# Shaping a nanobody against the transcriptional activator Mta

A tryptophan on a loop is the most distinctive residue of this site on Mta, a helix-turn-helix transcriptional activator from Pseudomonadota. Its broad indole ring offers both a nonpolar face and a hydrogen bond donor. Our binder is a nanobody (VHH). All structures and binding outcomes here are computed, with no affinity measurements behind them.

Target sequence: MMAEWYVKDLSKITWVSVQTLHHYDRIDLLKPSVCLSNGYRIYSEKDLLRLQQIIALKFFGFELSQIKALLAGSAGAIEHFSVQAKLLEQKAMTRLDALKQMLRL

Starting nanobody: QVQLVESGGGLVQPGGSLRLSCAASGSISSFSGMGWYRQAPGKQRELVAHISSDGSTRYADSVKGRFTISRDNAKNTVYLQMNSLKPEDTAVYYCNENIVLGGAVLILFSSSYSSWGQGTQVTVSS

In silico complex, binder last:
Amino acid sequence: MMAEWYVKDLSKITWVSVQTLHHYDRIDLLKPSVCLSNGYRIYSEKDLLRLQQIIALKFFGFELSQIKALLAGSAGAIEHFSVQAKLLEQKAMTRLDALKQMLRL
Amino acid sequence: QVQLVESGGGLVQPGGSLRLSCAASGSISSFSGMGWYRQAPGKQRELVAHISSDGSTRYADSVKGRFTISRDNAKNTVYLQMNSLKPEDTAVYYCNENIVLGGAVLILFSSSYSSWGQGTQVTVSS
Repeated sequence: MMAEWYVKDLSKITWVSVQTLHHYDRIDLLKPSVCLSNGYRIYSEKDLLRLQQIIALKFFGFELSQIKALLAGSAGAIEHFSVQAKLLEQKAMTRLDALKQMLRL
Repeated sequence: QVQLVESGGGLVQPGGSLRLSCAASGSISSFSGMGWYRQAPGKQRELVAHISSDGSTRYADSVKGRFTISRDNAKNTVYLQMNSLKPEDTAVYYCNENIVLGGAVLILFSSSYSSWGQGTQVTVSS
């Protein structure tokens, strides 16, 4: 059985506020996989992965509209962004090490 | 690929304490942190504690002041000290690699989404 989350459960595993998740739904950036007739939203494992893509792209300075456009056009986005996140992580640590050497820390 | 093994769970009475261990094998990104998650019966997994690569910590409100996450880099091991345990802390506890970006938590995947370990059972009951 694949994991499924109500909005508050998704909030608890990602520490993204319920208000932010509702905003992402409203602007069609991250829509729940299922919206029940009583208004409850159910997020799937794919939605969790998409949310993590959004979090990573925001960290790299993309605006929400840019993120929406990028994710709408990309195939294989999960694997691609995982590789990009690791590369940027490694580059950030290299820059920090260089700064420490320049400051004699 | 990182493999994570949780241990240290058990049965305790309310008010008791346990210390969980998360032993990592394989390479962990120097930029990443570690998190302790829990999953109670019939509920979804939730993040309860995080320790970042620089050693800073954050906690879910439900465990603040009772749980302490710590790390021993020499042993490649992360700990969760759980004090003043309550019946609502009953769950399977898991650790995983993560990172906090702007207050949000990203679970790092190398090539597989299903990198969770077996977990360790904590039961708080009189």

Numbering runs sequentially along each chain, without an antibody scheme. The tryptophan is target W15, and the binder surrounds it with framework L47, CDR2 residues H50 and R58, and CDR3 residue V105. CDR3 also reaches a target helix bearing Q52, I55, A56 and F59.

Each design mutates the template, the best nanobody up to that point, and is compared with it.

## S29N and Y113H

S29N in CDR1 and Y113H in CDR3 are predicted to be tolerated. Binder position 29 has no lasting contact either way. Y113 lies against target E45 and L49, whereas the smaller histidine only grazes E45, so the tyrosine's contacts seem dispensable. The template is unchanged.

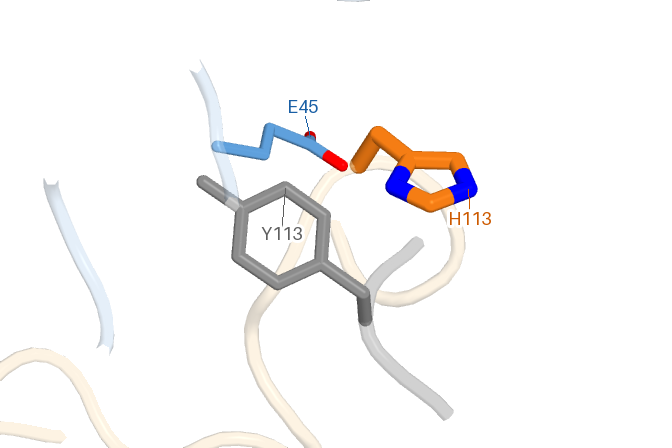
Y113H beside target E45, with the old side chain gray, the new one orange and target residues blue. These views use one predicted model apiece and draw its polar contacts as dashes; the text counts only contacts that most of the models share.

## F31I and I107P

Pairing F31I in CDR1 with I107P in CDR3 leaves predicted binding about level. Binder position 31 stays off the interface. Proline keeps the backbone hydrogen bond from 107 to target Q52; since proline has no amide hydrogen, the carbonyl is presumably responsible. Neither mutation is kept.

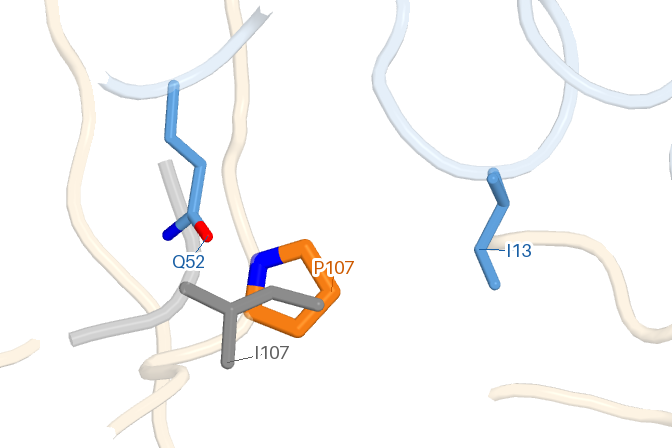
I107P with target I13 and Q52.

## V105I

The V105I design is predicted to bind more weakly. Like valine, isoleucine pairs its backbone with target T14 and rests against T14 and W15, although binder Y113 loses touch with target E45. The contacts give no clear explanation; the extra carbon may crowd a snug fit. Valine stays.

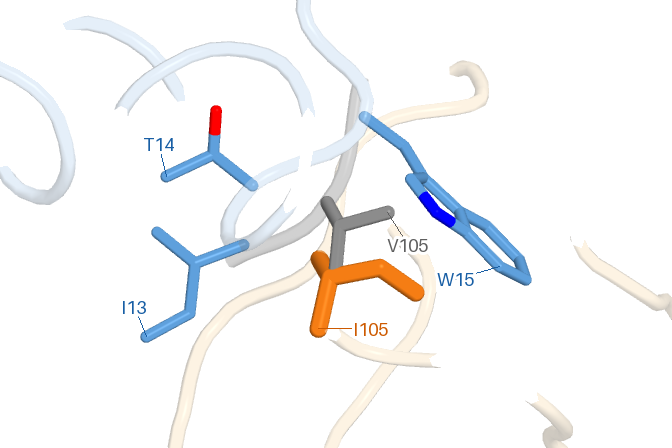
V105I with target I13, T14 and W15.

## F109N

F109N, in CDR3, is predicted to stabilize the complex. The phenylalanine only brushes target Q52, and the asparagine makes no persistent contact. No new interaction accounts for the gain, though a polar residue may suit a largely unengaged loop position. This design becomes the template.

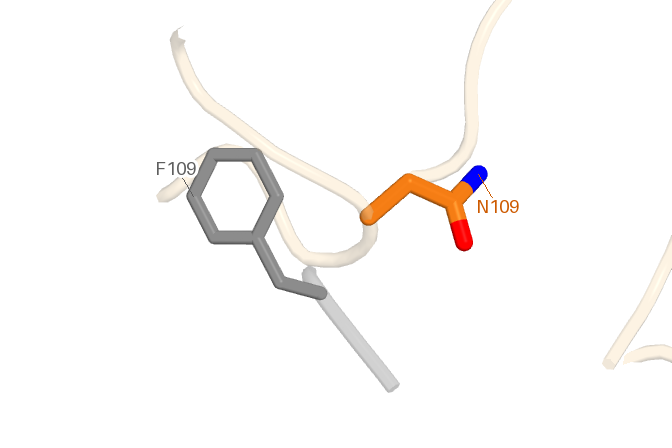
F109N, with no target residue near enough to draw.

## Y59M

In CDR2, Y59M is predicted to be tolerated. Both side chains merely skim target W15, suggesting that the ring adds little. Binder Y113 picks up target A3 without evident benefit, and the template stands.

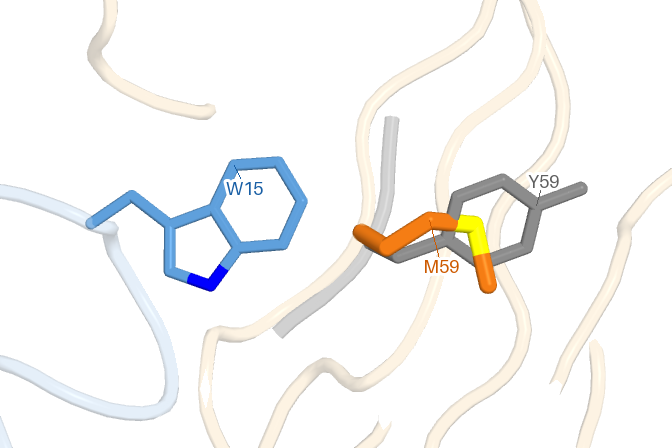
Y59M near target W15.

## L106S, I107D and Y113M

Together, L106S, I107D and Y113M are predicted to be severely damaging. In the template, L106 sits against target Q52 and I55, I107 meets target I13 and bonds to Q52, and Y113 has no stable partner. The variant cannot be placed reliably, so its contacts are unknown. Losing two neighboring hydrophobic side chains is a plausible cause, but no single mutation can be blamed. All are discarded.

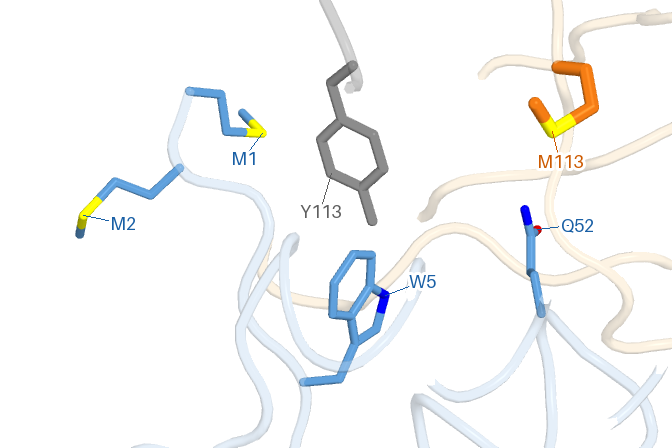
Y113M, overlaid on the template's pose, with target M1, M2, W5 and Q52.

## L101R and I107N

With L101R and I107N in CDR3, predicted binding hardly changes. Arginine retains leucine's contact with target F59, perhaps through its long aliphatic stem. Asparagine gives up target I13 but preserves the backbone bond to Q52. Nearby, binder L106 trades target Q52 and I55 for A56, and binder V105 gains a backbone bond to Q52. We keep the template.

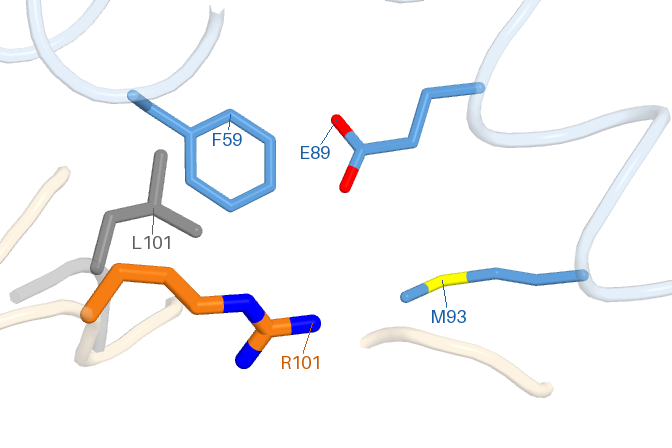
L101R with target F59, E89 and M93.

## Y59V

Y59V is predicted to be neutral. Valine, like tyrosine, stays at the fringe of target W15, again suggesting little need for a ring here. It is not carried forward.

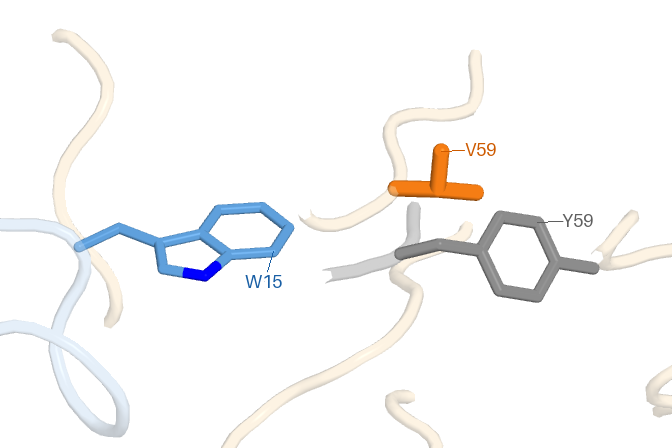
Y59V near target W15.

## A104G and L106V

Trimming CDR3 with A104G and L106V is predicted to be advantageous. Alanine leans on target I55, whereas glycine lightly touches T14, W15, V16 and I55. Valine keeps leucine's contacts with target Q52 and I55, and binder L47 gains target I13. Smaller residues may let the loop settle between the target's loop and helix, although their separate effects are unknown. Both enter the template.

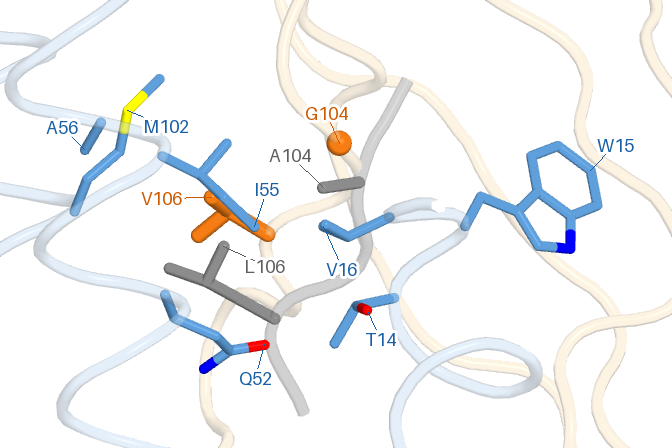
A104G and L106V among target T14, W15, V16, Q52, I55 and A56.

## Y59G and I107T

Y59G with I107T is predicted to bind about as tightly as the template. Glycine remains marginal to target W15. Threonine loses target I13 but keeps the backbone bond to Q52, as asparagine did, and binder Y113 leaves target L48. Neither replaced side chain appears essential, and neither mutation is adopted.

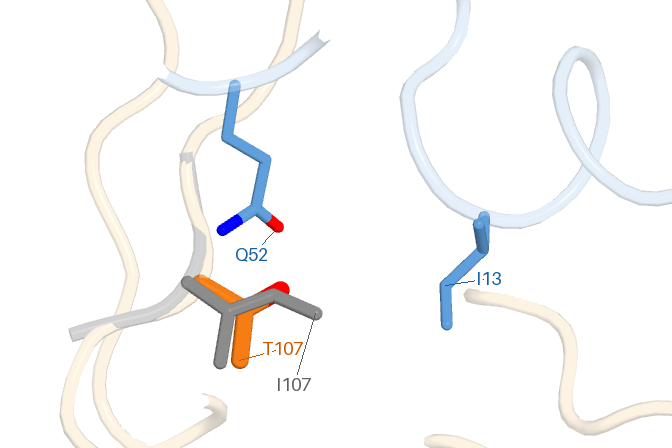
I107T with target I13 and Q52.

## F31I and L101E

The combination of F31I and L101E is predicted to destabilize the complex. Binder position 31 again lacks a partner. L101 covers target I55 and F59, but glutamate retains only F59, and the pose shifts as binder V106 reaches target A56. Because F31I appeared in a neutral design, the likelier cause is a carboxylate against a nonpolar patch. The template remains.

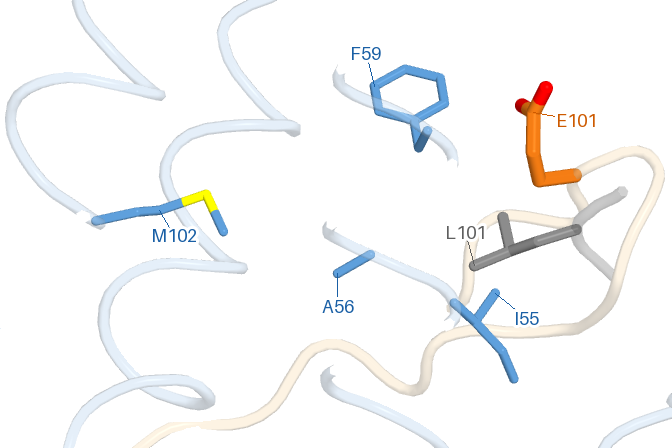
L101E with target I55, A56, F59 and M102.

## I107N, S112W and Y113E

The CDR3 mutations I107N, S112W and Y113E are predicted to stabilize the complex. S112 has no regular partner, but tryptophan nestles among target W5, I13, E45 and L48, and its backbone hydrogen bonds to E45. Position 113 moves from target E45 and L48 to M2 and A3, where glutamate bonds to the A3 backbone. N107 keeps the bond to target Q52.

Binder S111 also gains a hydrogen bond to target E45, and V100 reaches target W15, while binder residues 37, 47 and 107 release target I13. Burial of the new indole is an attractive explanation, though no design isolates it. All three mutations join the template.

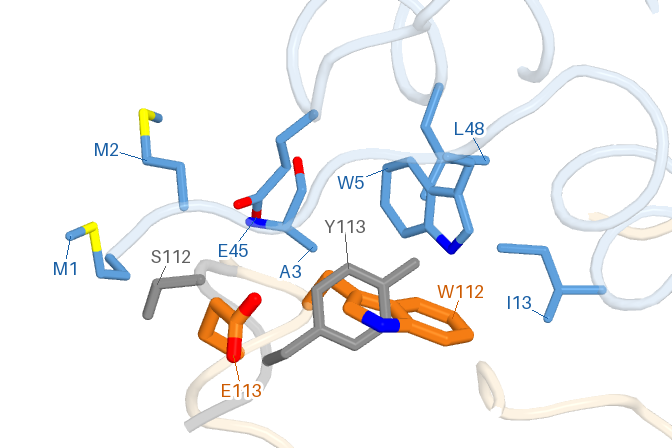
S112W and Y113E with target M2, A3, W5, I13, E45 and L48.

## S111N and W112H

Introducing S111N and W112H is predicted to weaken binding. Asparagine loses serine's hydrogen bond to target E45 and only skirts L48 and L49. Histidine, smaller and more polar, holds none of tryptophan's contacts. Either loss could matter, and both mutations are dropped.

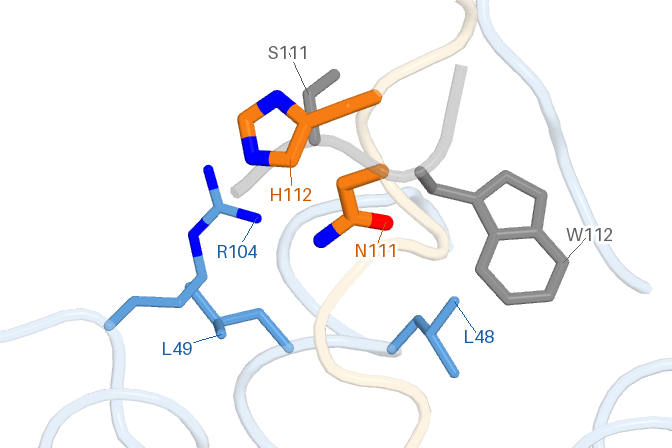
S111N and W112H with target L48, L49 and R104.

## Y59P and G104M

For Y59P with G104M, the prediction is strong destabilization. The template's Y59 borders target W15, and G104 lies close to target T14, W15, V16 and I55. No trustworthy placement emerges for the variant. Methionine may not fit where glycine does, or proline may distort the binder strand that accepts other substitutions. The template is retained.

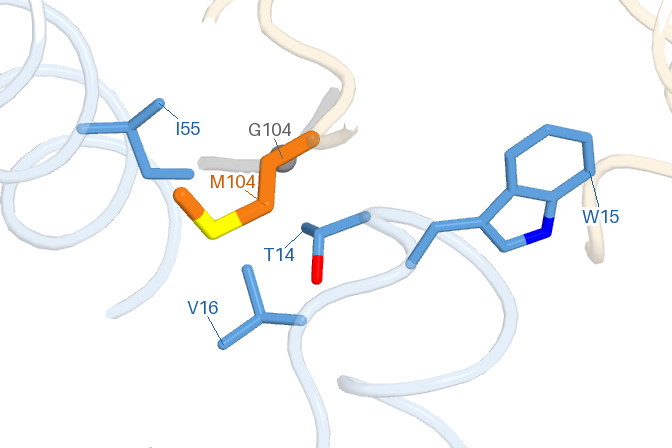
G104M with target T14, W15, V16 and I55.

## S111D

On its own, S111D is predicted to be damaging. The hydrogen bond to target E45 disappears, plausibly because the carboxylates repel. Binder W112 also loses target W5, I13 and its backbone bond to E45, so serine may help position its neighbor. A new bond from binder N107 to target Q52 does not make up for this, and serine stays.

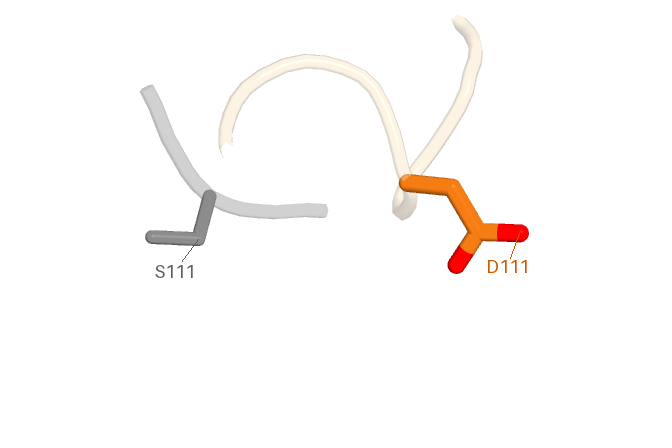
S111D, with no target residue within drawing range.

## R58L, L101F and G103I

A design carrying R58L in CDR2 and L101F and G103I in CDR3 is predicted to bind more weakly. Leucine keeps arginine's contact with target W15, and phenylalanine adds target A56 to I55 and F59. Isoleucine presses on target I55 and K58, where glycine only approached V16 and I55. Binder V100, however, loses target W15. Added bulk may displace the loop, but the contacts do not settle the cause. None is kept.

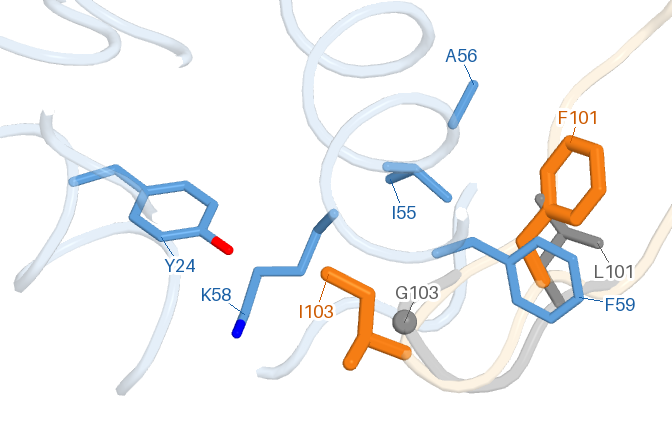
L101F and G103I with target Y24, I55, A56, K58 and F59.

## What this target wants from a binder

The best design carries A104G, L106V, I107N, F109N, S112W and Y113E. It is predicted to bind much more tightly than the starting nanobody, with a confidently modelled interface.

Final nanobody: QVQLVESGGGLVQPGGSLRLSCAASGSISSFSGMGWYRQAPGKQRELVAHISSDGSTRYADSVKGRFTISRDNAKNTVYLQMNSLKPEDTAVYYCNENIVLGGGVVNLNSSWESSWGQGTQVTVSS

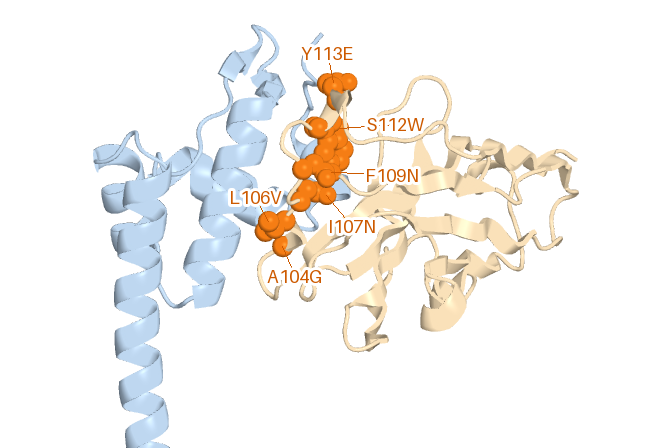
The final complex, with the target pale blue, the binder pale orange and mutated side chains as orange spheres.

The predictions favor enclosing target W15 with binder L47, H50, R58, V100 and V105, with backbone pairing from L47 to target K12 and from V105 to target T14. Framework Q44 and E46 hold the adjoining stretch of target, though they remain untested.

Along the target's I55 and F59 patch, the models favor modest side chains on the binder: leucine at 101, glycine at 104 and valine at 106. Binder position 107 reaches target Q52 through its backbone and accepts varied side chains, while 109 does better as asparagine than phenylalanine. Further along CDR3, the favored arrangement is serine at 111 for target E45, a large aromatic at 112 for target W5, I13 and L48, and glutamate at 113 for the target's N-terminal backbone.

The predictions argue against aspartate at binder position 111 and isoleucine at 105. More tentatively, because these changes come in combinations, they discourage an acid at 101, bulk at 103 or 104, proline at 59, histidine at 112, and making 106 and 107 polar together.